# Shaping a helical minibinder against a SnoaL-like domain

The target is a SnoaL-like domain-containing protein: MTAGAGDAAPATGPGGAQAVDKALRARSAREVFDDHLRLAAEHRFAEDLSRNVSPSCVVLERRGVFRGHAGVGELARLLEEELPGARYAYTNRLVEGRVAFLEWTAQVEGVRVRDGADSFLIEQGWIVAQTIHYTLERVDGGADRPAGP

The starting design is a 71-residue minibinder: MKSKDEMFEVLERLFFKILSKFEKKPDFSKKEFKKRIEIMKAFVELLYQKGVFSDEVYKKYKKELDKALNQ

The site is a stretch of the target's β-sheet and its adjoining loops. Binder helix 1 lies along the target's Leu94, Glu96, Val99, Phe101 and Glu103. Helix 2 runs from the target's Asp115 and His133 past Leu60 and Thr131 to Leu121, while helix 3 stays away from the interface.

Everything said here about binding rests on computed scores for modelled structures, with no experimental measurement behind either. Each trial makes one or more mutations in the working design, the best binder so far, and is judged against it.

## Along helix 2

Trial 1 is Leu47Phe, at a helix 2 leucine that rests against the target's Val99 and Leu121. It is predicted to diminish binding sharply. The variant cannot be placed on the target with confidence, which suggests that a rigid aromatic ring fits poorly in this aliphatic patch.

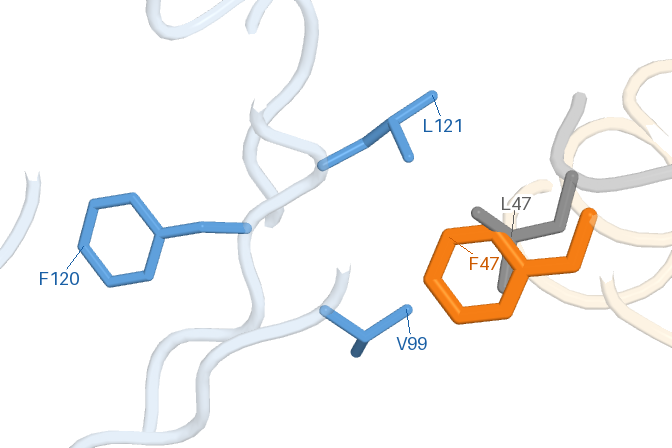
Leu47Phe near the target's Val99, Phe120 and Leu121, with the old side chain gray, the new one orange and target residues blue. Dashes in these pictures mark polar contacts in a single prediction; only those that persist from model to model count as bonds in the text.

In trial 2, Arg36Lys replaces an arginine that forms a salt bridge with the target's Asp115, lies against His133 and Tyr134, and hydrogen-bonds to Thr135 and the Tyr134 backbone. The variant is inferior by the score. The binder shifts, and the lysine pairs with the target's Glu103 instead. Charge alone is probably not enough, since one amino group cannot reproduce the guanidinium's spread of hydrogen bonds.

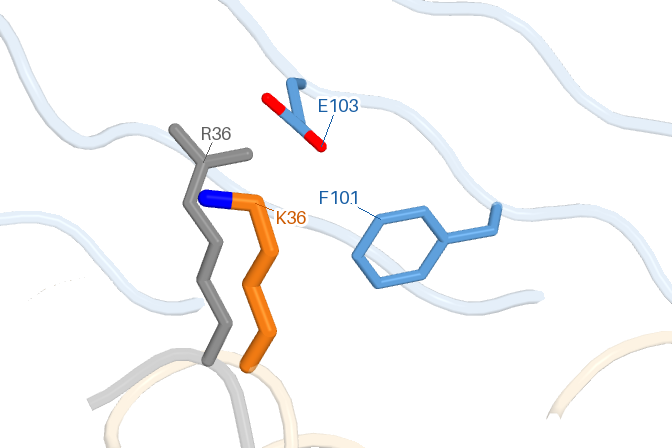
Arg36Lys beside the target's Phe101 and Glu103, with the old binder laid onto the new pose.

Trial 3, Leu47Glu, puts an acid in place of the leucine touching the target's Val99 and Leu121. The result is a large predicted loss, with no reliable binding arrangement. Burying a carboxylate against hydrocarbon is the likely cost.

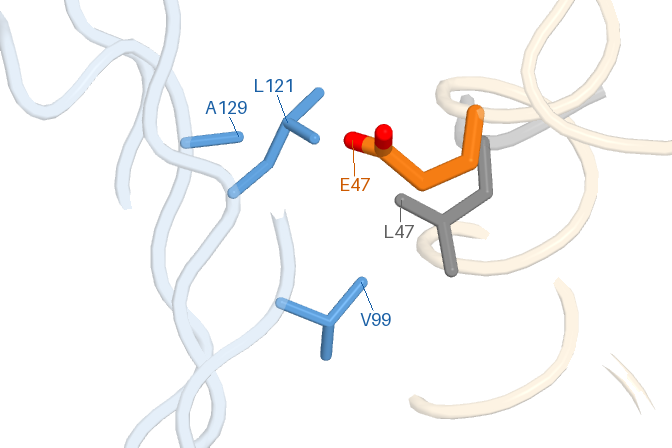
Leu47Glu on the earlier pose, near the target's Val99, Leu121 and Ala129.

Trial 4 combines Arg36Gln with Leu47Pro, altering both the partner of the target's Asp115 and the contact with Val99 and Leu121. This is predicted to be strongly deleterious, and the model finds no convincing placement. Glutamine cannot make a salt bridge and proline tends to break a helix, so either could be responsible.

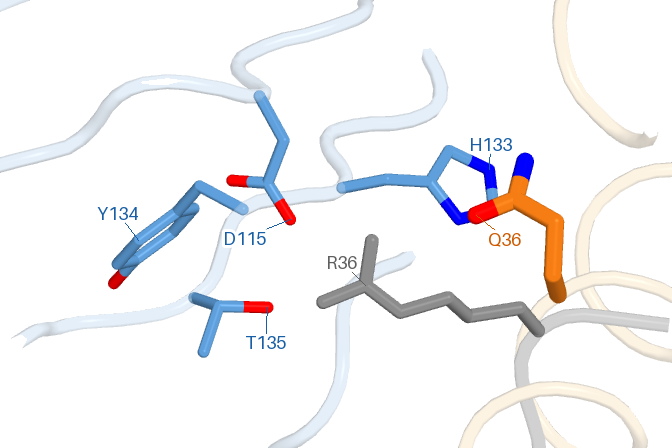
Arg36Gln on the earlier pose, with the target's Asp115, His133, Tyr134 and Thr135.

Trial 5 pairs Leu47Phe with Val52Ala. The leucine sits on the target's Val99 and Leu121, and the valine, in the loop after helix 2, only grazes Arg98 and Leu121. The pair is far inferior by the score, again without a dependable pose. Phe47 does this by itself, so we learn only that trimming the valine does not rescue it.

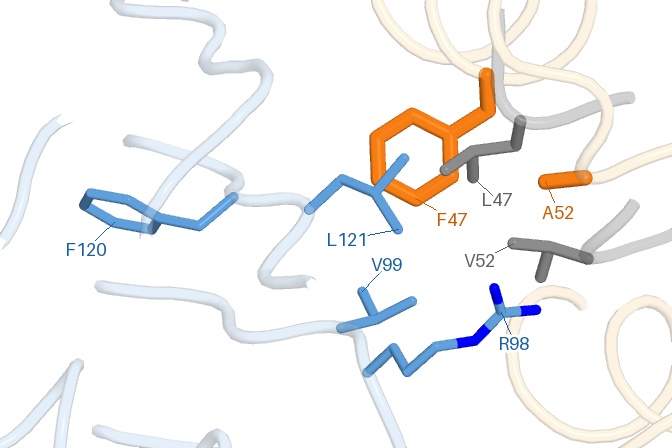
Leu47Phe and Val52Ala near the target's Arg98, Val99, Phe120 and Leu121.

Lys35Glu, in trial 6, reverses the charge of a helix 2 residue that just brushes the target's Arg62. It is predicted to diminish binding. One might expect an acid to suit an arginine neighbor, but the glutamate stays equally marginal and forms no salt bridge. The contacts do not explain the loss.

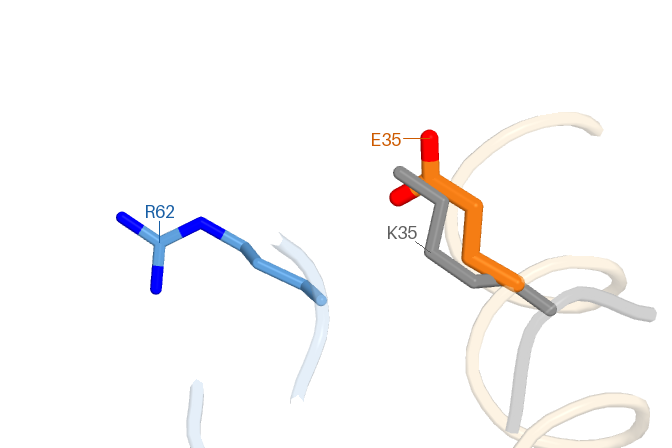
Lys35Glu beside the target's Arg62.

Trial 7 makes Leu46Trp, at a helix 2 position in faint contact with the target's Ala129. The prediction is a loss, and the binder's placement becomes uncertain. The indole may be too large for the space beside the sheet.

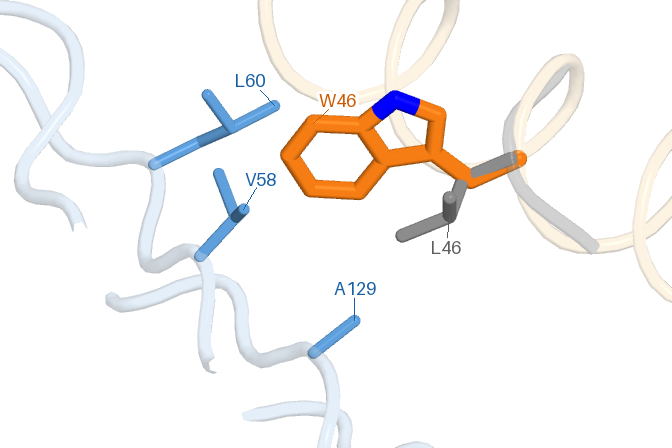
Leu46Trp near the target's Val58, Leu60 and Ala129.

In trial 8, Met40Glu changes a helix 2 methionine that lies against the target's His133. It is predicted to boost binding greatly, and Glu40 enters the working design. The glutamate only skims the target's Thr131 and His133, while the binder's Phe43 picks up Gln130. A polar side chain may suit these polar neighbors better and let the helix settle, though such light contacts hardly account for so large a gain.

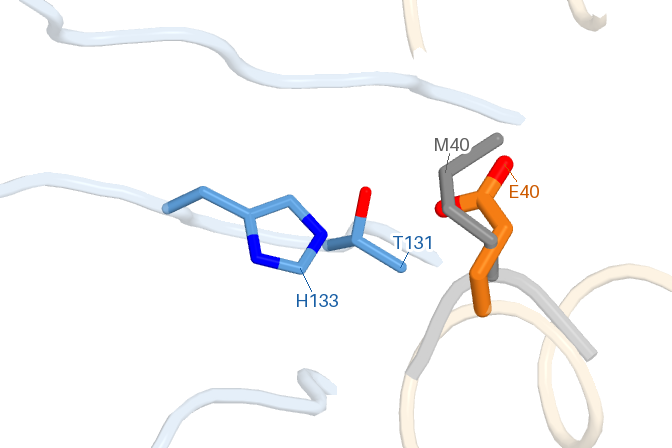
Met40Glu beside the target's Thr131 and His133.

## Helix 1 and the packing between helices

Trial 9 brings together Phe22Pro, Lys35Ile and Leu47Ile. Phe22, late in helix 1, grazes the target's Thr135, Lys35 now leans on Arg62, and Leu47 on Leu121. A large predicted loss follows, and no pose can be trusted. Proline and two β-branched residues could all strain the helices, but their effects cannot be separated.

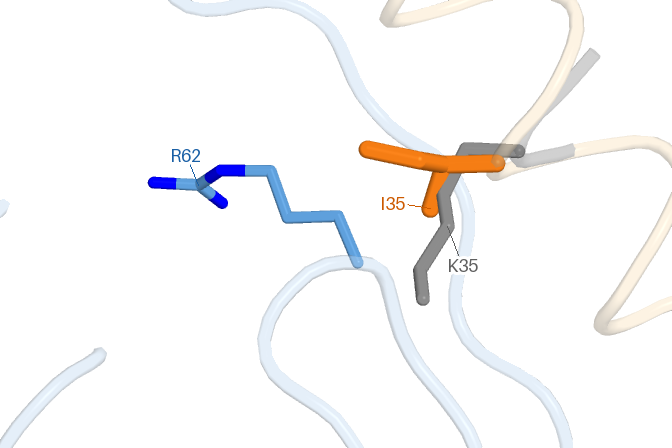
Lys35Ile on the earlier pose, next to the target's Arg62.

Trial 10 makes Val10Ile, Phe22Leu and Glu40Ser, at residues that lightly touch the target's Leu94, its Thr135, and its Thr131 and His133, respectively. The set is predicted to be neutral and is not kept. In a shifted pose, Ile10 meets the target's Glu96 and Val99, while Leu22 and Ser40 have no lasting partners. The binder's Leu14 gains Leu94 and its Phe43 loses Gln130, so gains and losses may cancel.

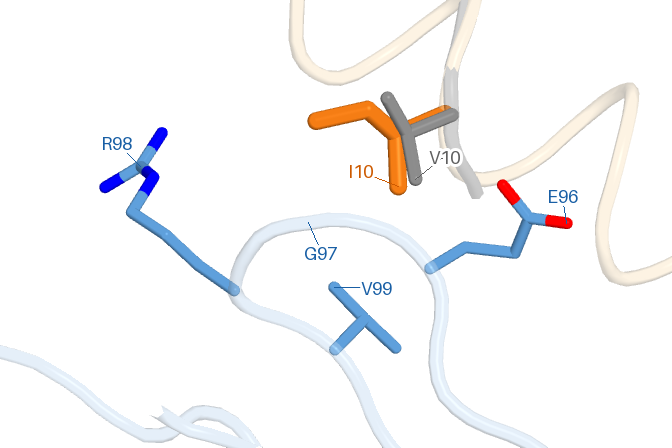
Val10Ile near the target's Glu96, Gly97, Arg98 and Val99, with the old binder laid onto the new pose.

Trial 11 is Glu12Met in helix 1 with Ala68Leu in helix 3. Neither original residue makes a persistent contact with the target. The variant is far superior by the score, and both mutations are carried forward. The new side chains also stay off the target, so the contacts offer no explanation. Extra hydrophobic packing within the binder might steady its helices, but that is conjecture, and neither mutation is tested alone.

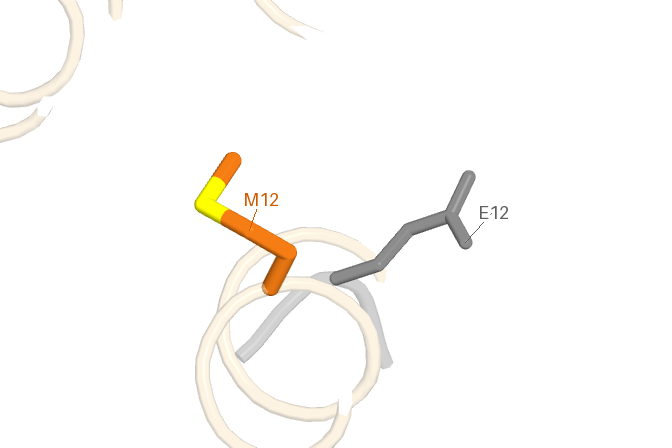
Glu12Met, with no target residue close enough to be drawn.

## The loops and the rim of the site

Trial 12, Lys25Val, lies in the loop between helices 1 and 2, where the lysine forms a salt bridge with the target's Asp115 and a hydrogen bond to Thr135. It is predicted to be strongly deleterious. Valine touches Asp115 but can make neither bond, which is the likely cause. Contacts rearrange elsewhere too: the binder's Glu40 gains a hydrogen bond to the target's Thr131, while Phe43 comes off Leu60.

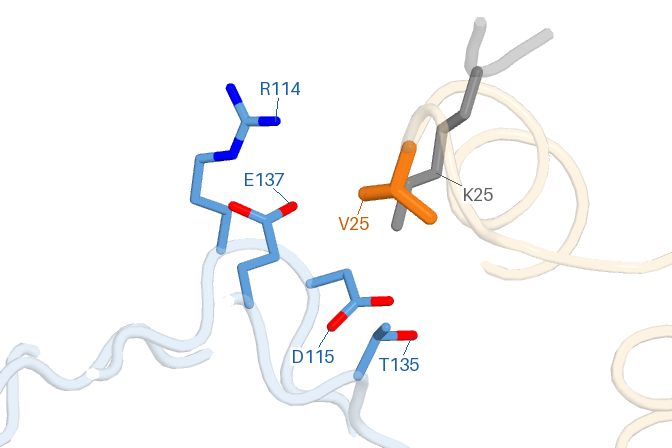
Lys25Val among the target's Arg114, Asp115, Thr135 and Glu137.

Trial 13 introduces Asp27Leu, Lys35Trp and Val52Trp. The loop residue Asp27 scarcely reaches the target's Pro146, Lys35 rests on Arg62, and Val52 on Leu121. Together they are predicted to diminish binding markedly. Leu27 meets the target's Glu137, Trp35 stays on Arg62, and Trp52 spreads over Arg98, Val99 and Leu121 and hydrogen-bonds to Glu123. However, the binder's Lys25 loses its salt bridge and its Lys4 approaches the like-charged Arg98. The added bulk may disturb the fit more than it helps.

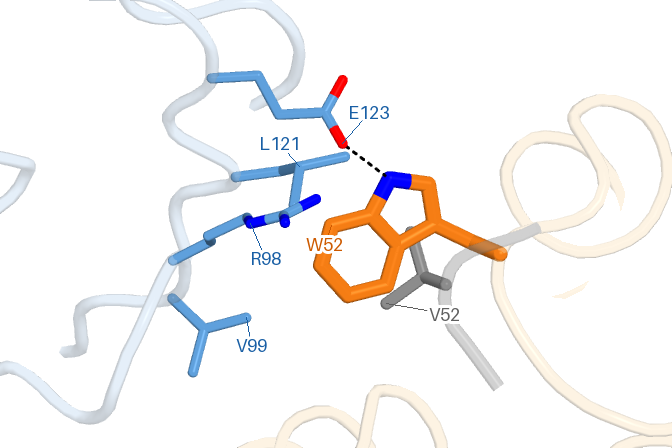
Val52Trp with the target's Arg98, Val99, Leu121 and Glu123.

Trial 14 combines Lys2Ile, Glu40Ile and Leu46Ser. In the working design, Lys2 has no regular target partner, Glu40 hydrogen-bonds to the target's His133, and Leu46 touches Val58. The variant is far inferior by the score. The binder moves, with Ile2 making a backbone hydrogen bond to the target's Arg98, Ile40 lying on Leu60, and Ser46 bonding to Arg67. Helix 1 gives up contacts with Glu96 and Phe101. Losing the polar group at position 40 could contribute, although it is not isolated here.

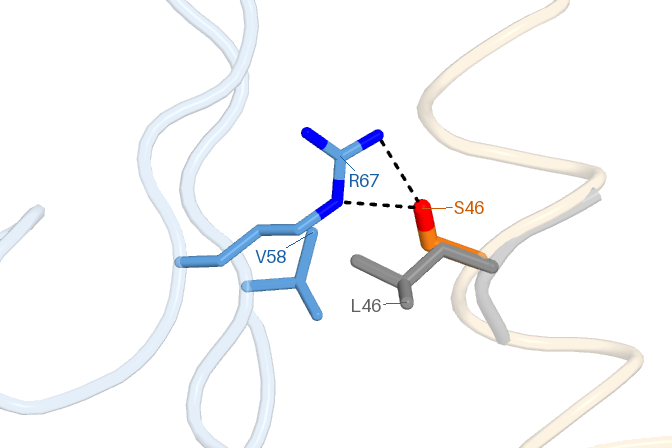
Leu46Ser near the target's Val58 and Arg67, with the old binder laid onto the new pose.

Trial 15 makes Met7Ala, Leu14Ala and Asp27Phe. In helix 1, Met7 covers the target's Glu96 through Val99 and Leu14 sits on Phe101, while Asp27 grazes Pro146. The combination is predicted to be beneficial, and all three join the working design. Ala7 retains Glu96, Ala14 retains Phe101, and Phe27 lies across the target's Arg114, Asp115, Thr135 and Glu137. The binder's Phe22 also reaches Arg114 and Asp115, though Lys25 loses its salt bridge. Aromatic packing may compensate for that bridge, and the alanines may let helix 1 sit closer, but the credit belongs to the set.

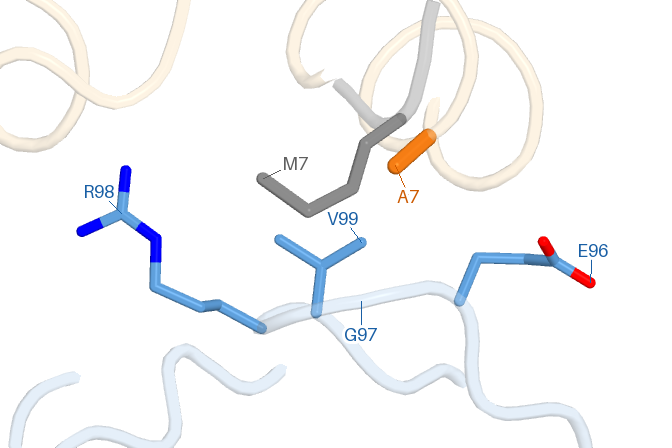
Met7Ala beside the target's Glu96, Gly97, Arg98 and Val99.

## Across the face of the sheet

In trial 16, Glu40Gln accompanies Leu46Ala. The glutamate now hydrogen-bonds to the target's Ser119 and His133, and the leucine touches Val58. Predicted binding is essentially unchanged, so the working design stands. Gln40 keeps the bond to Ser119, and Ala46 no longer reaches the target. Unless the two effects offset each other, neither the charge at 40 nor the Val58 contact seems essential.

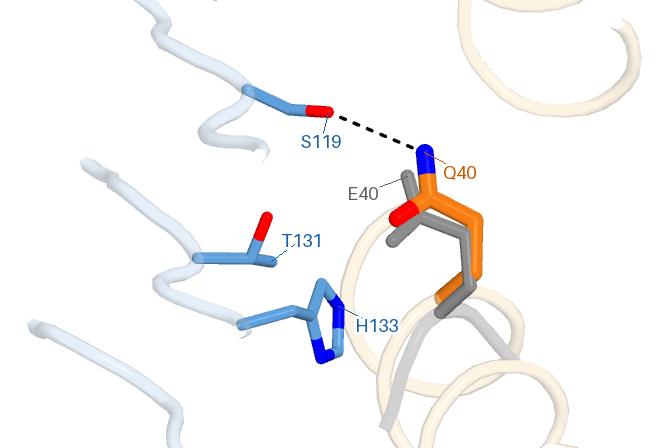
Glu40Gln with the target's Ser119, Thr131 and His133.

Trial 17 makes Leu11Ala, Phe22Ala and Phe43Met. Leu11 lies on the target's Val99 and Ser119, Phe22 on Arg114 and Asp115, and Phe43 on Leu60, Ser119 and Ala129 through Thr131. The outcome is a large predicted loss. Ala11 only grazes the sheet, Ala22 loses Arg114, and Met43 reaches Phe120 but gives up Leu60 and Gln130. Thinner packing at three places is the probable reason, with the share of each unknown.

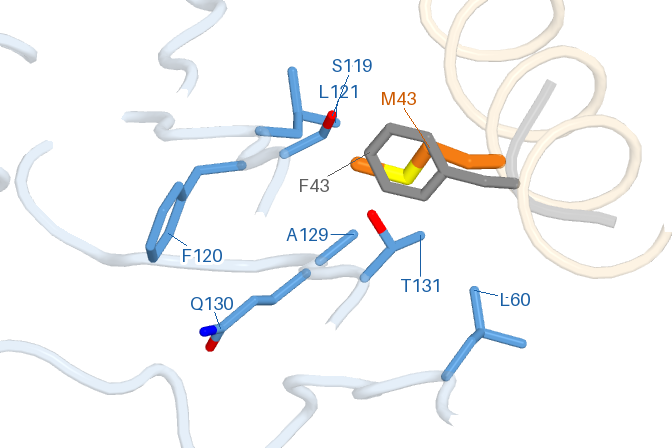
Phe43Met among the target's Leu60, Ser119, Phe120, Leu121, Ala129, Gln130 and Thr131.

Trial 18 consists of Ile18Arg, Glu32Ile and Lys35Ile. Ile18, in helix 1, sits on the target's Phe101, Glu103 and Ala117. In helix 2, Glu32 lies near the like-charged Asp115 and Lys35 against Arg62. The trio is predicted to be strongly deleterious. Arg18 gains a salt bridge with Glu103, Ile32 loses touch with the target, and Ile35 stays on Arg62, while the binder's Lys2 loses its bridge to Glu96. The charges look better matched, but a partly buried arginine or two more β-branched residues in a helix may cost more than that earns.

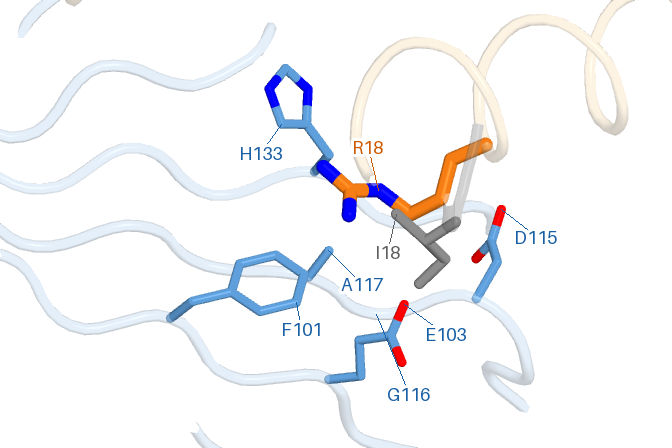
Ile18Arg near the target's Phe101, Glu103, Asp115, Ala117 and His133.

## What the site asks of a binder

The best design overall comes from trial 15 and carries Met7Ala, Glu12Met, Leu14Ala, Asp27Phe, Met40Glu and Ala68Leu. It is far superior to the start by the score, and its interface is predicted with confidence.

Its sequence is: MKSKDEAFEVLMRAFFKILSKFEKKPFFSKKEFKKRIEIEKAFVELLYQKGVFSDEVYKKYKKELDKLLNQ

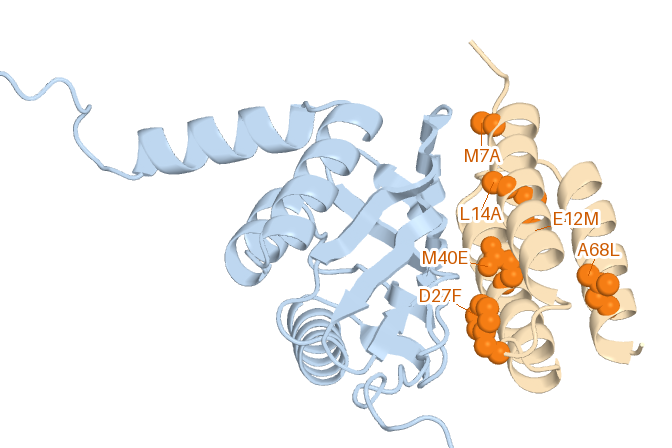
The whole complex, with the target pale blue, the binder pale orange and side chains that differ from the start as orange spheres.

On helix 2, the predictions favor leucine at binder position 47, against the target's Leu121, and arginine at 36, against Asp115 and His133. Position 40 appears to want a polar side chain near the target's Ser119 and His133. Glutamate has the direct support, while glutamine and serine are tolerated in combinations. The binder's Ile39 and Phe43 cover the sheet around Leu60 and Thr131, although neither is tested alone.

On helix 1, the favored pattern is hydrophobic Leu11 and Ile18 over the target's Val99 and Phe101, with room for alanine at 7 and 14. The target's Arg114, Asp115 and Thr135 patch seems to reward coverage, first by the bonds of Lys25 and later by the rings of Phe22 and Phe27. Met12 and Leu68 are favored as a pair despite lying off the interface.

The predictions argue against phenylalanine or glutamate at binder position 47, lysine at 36, tryptophan at 46, glutamate at 35 and valine at 25. Helical prolines and bulky additions at the rim are also suspect, though seen only in combinations. A new contact or salt bridge is no guarantee of a predicted gain, because the rest of the interface has to stay seated.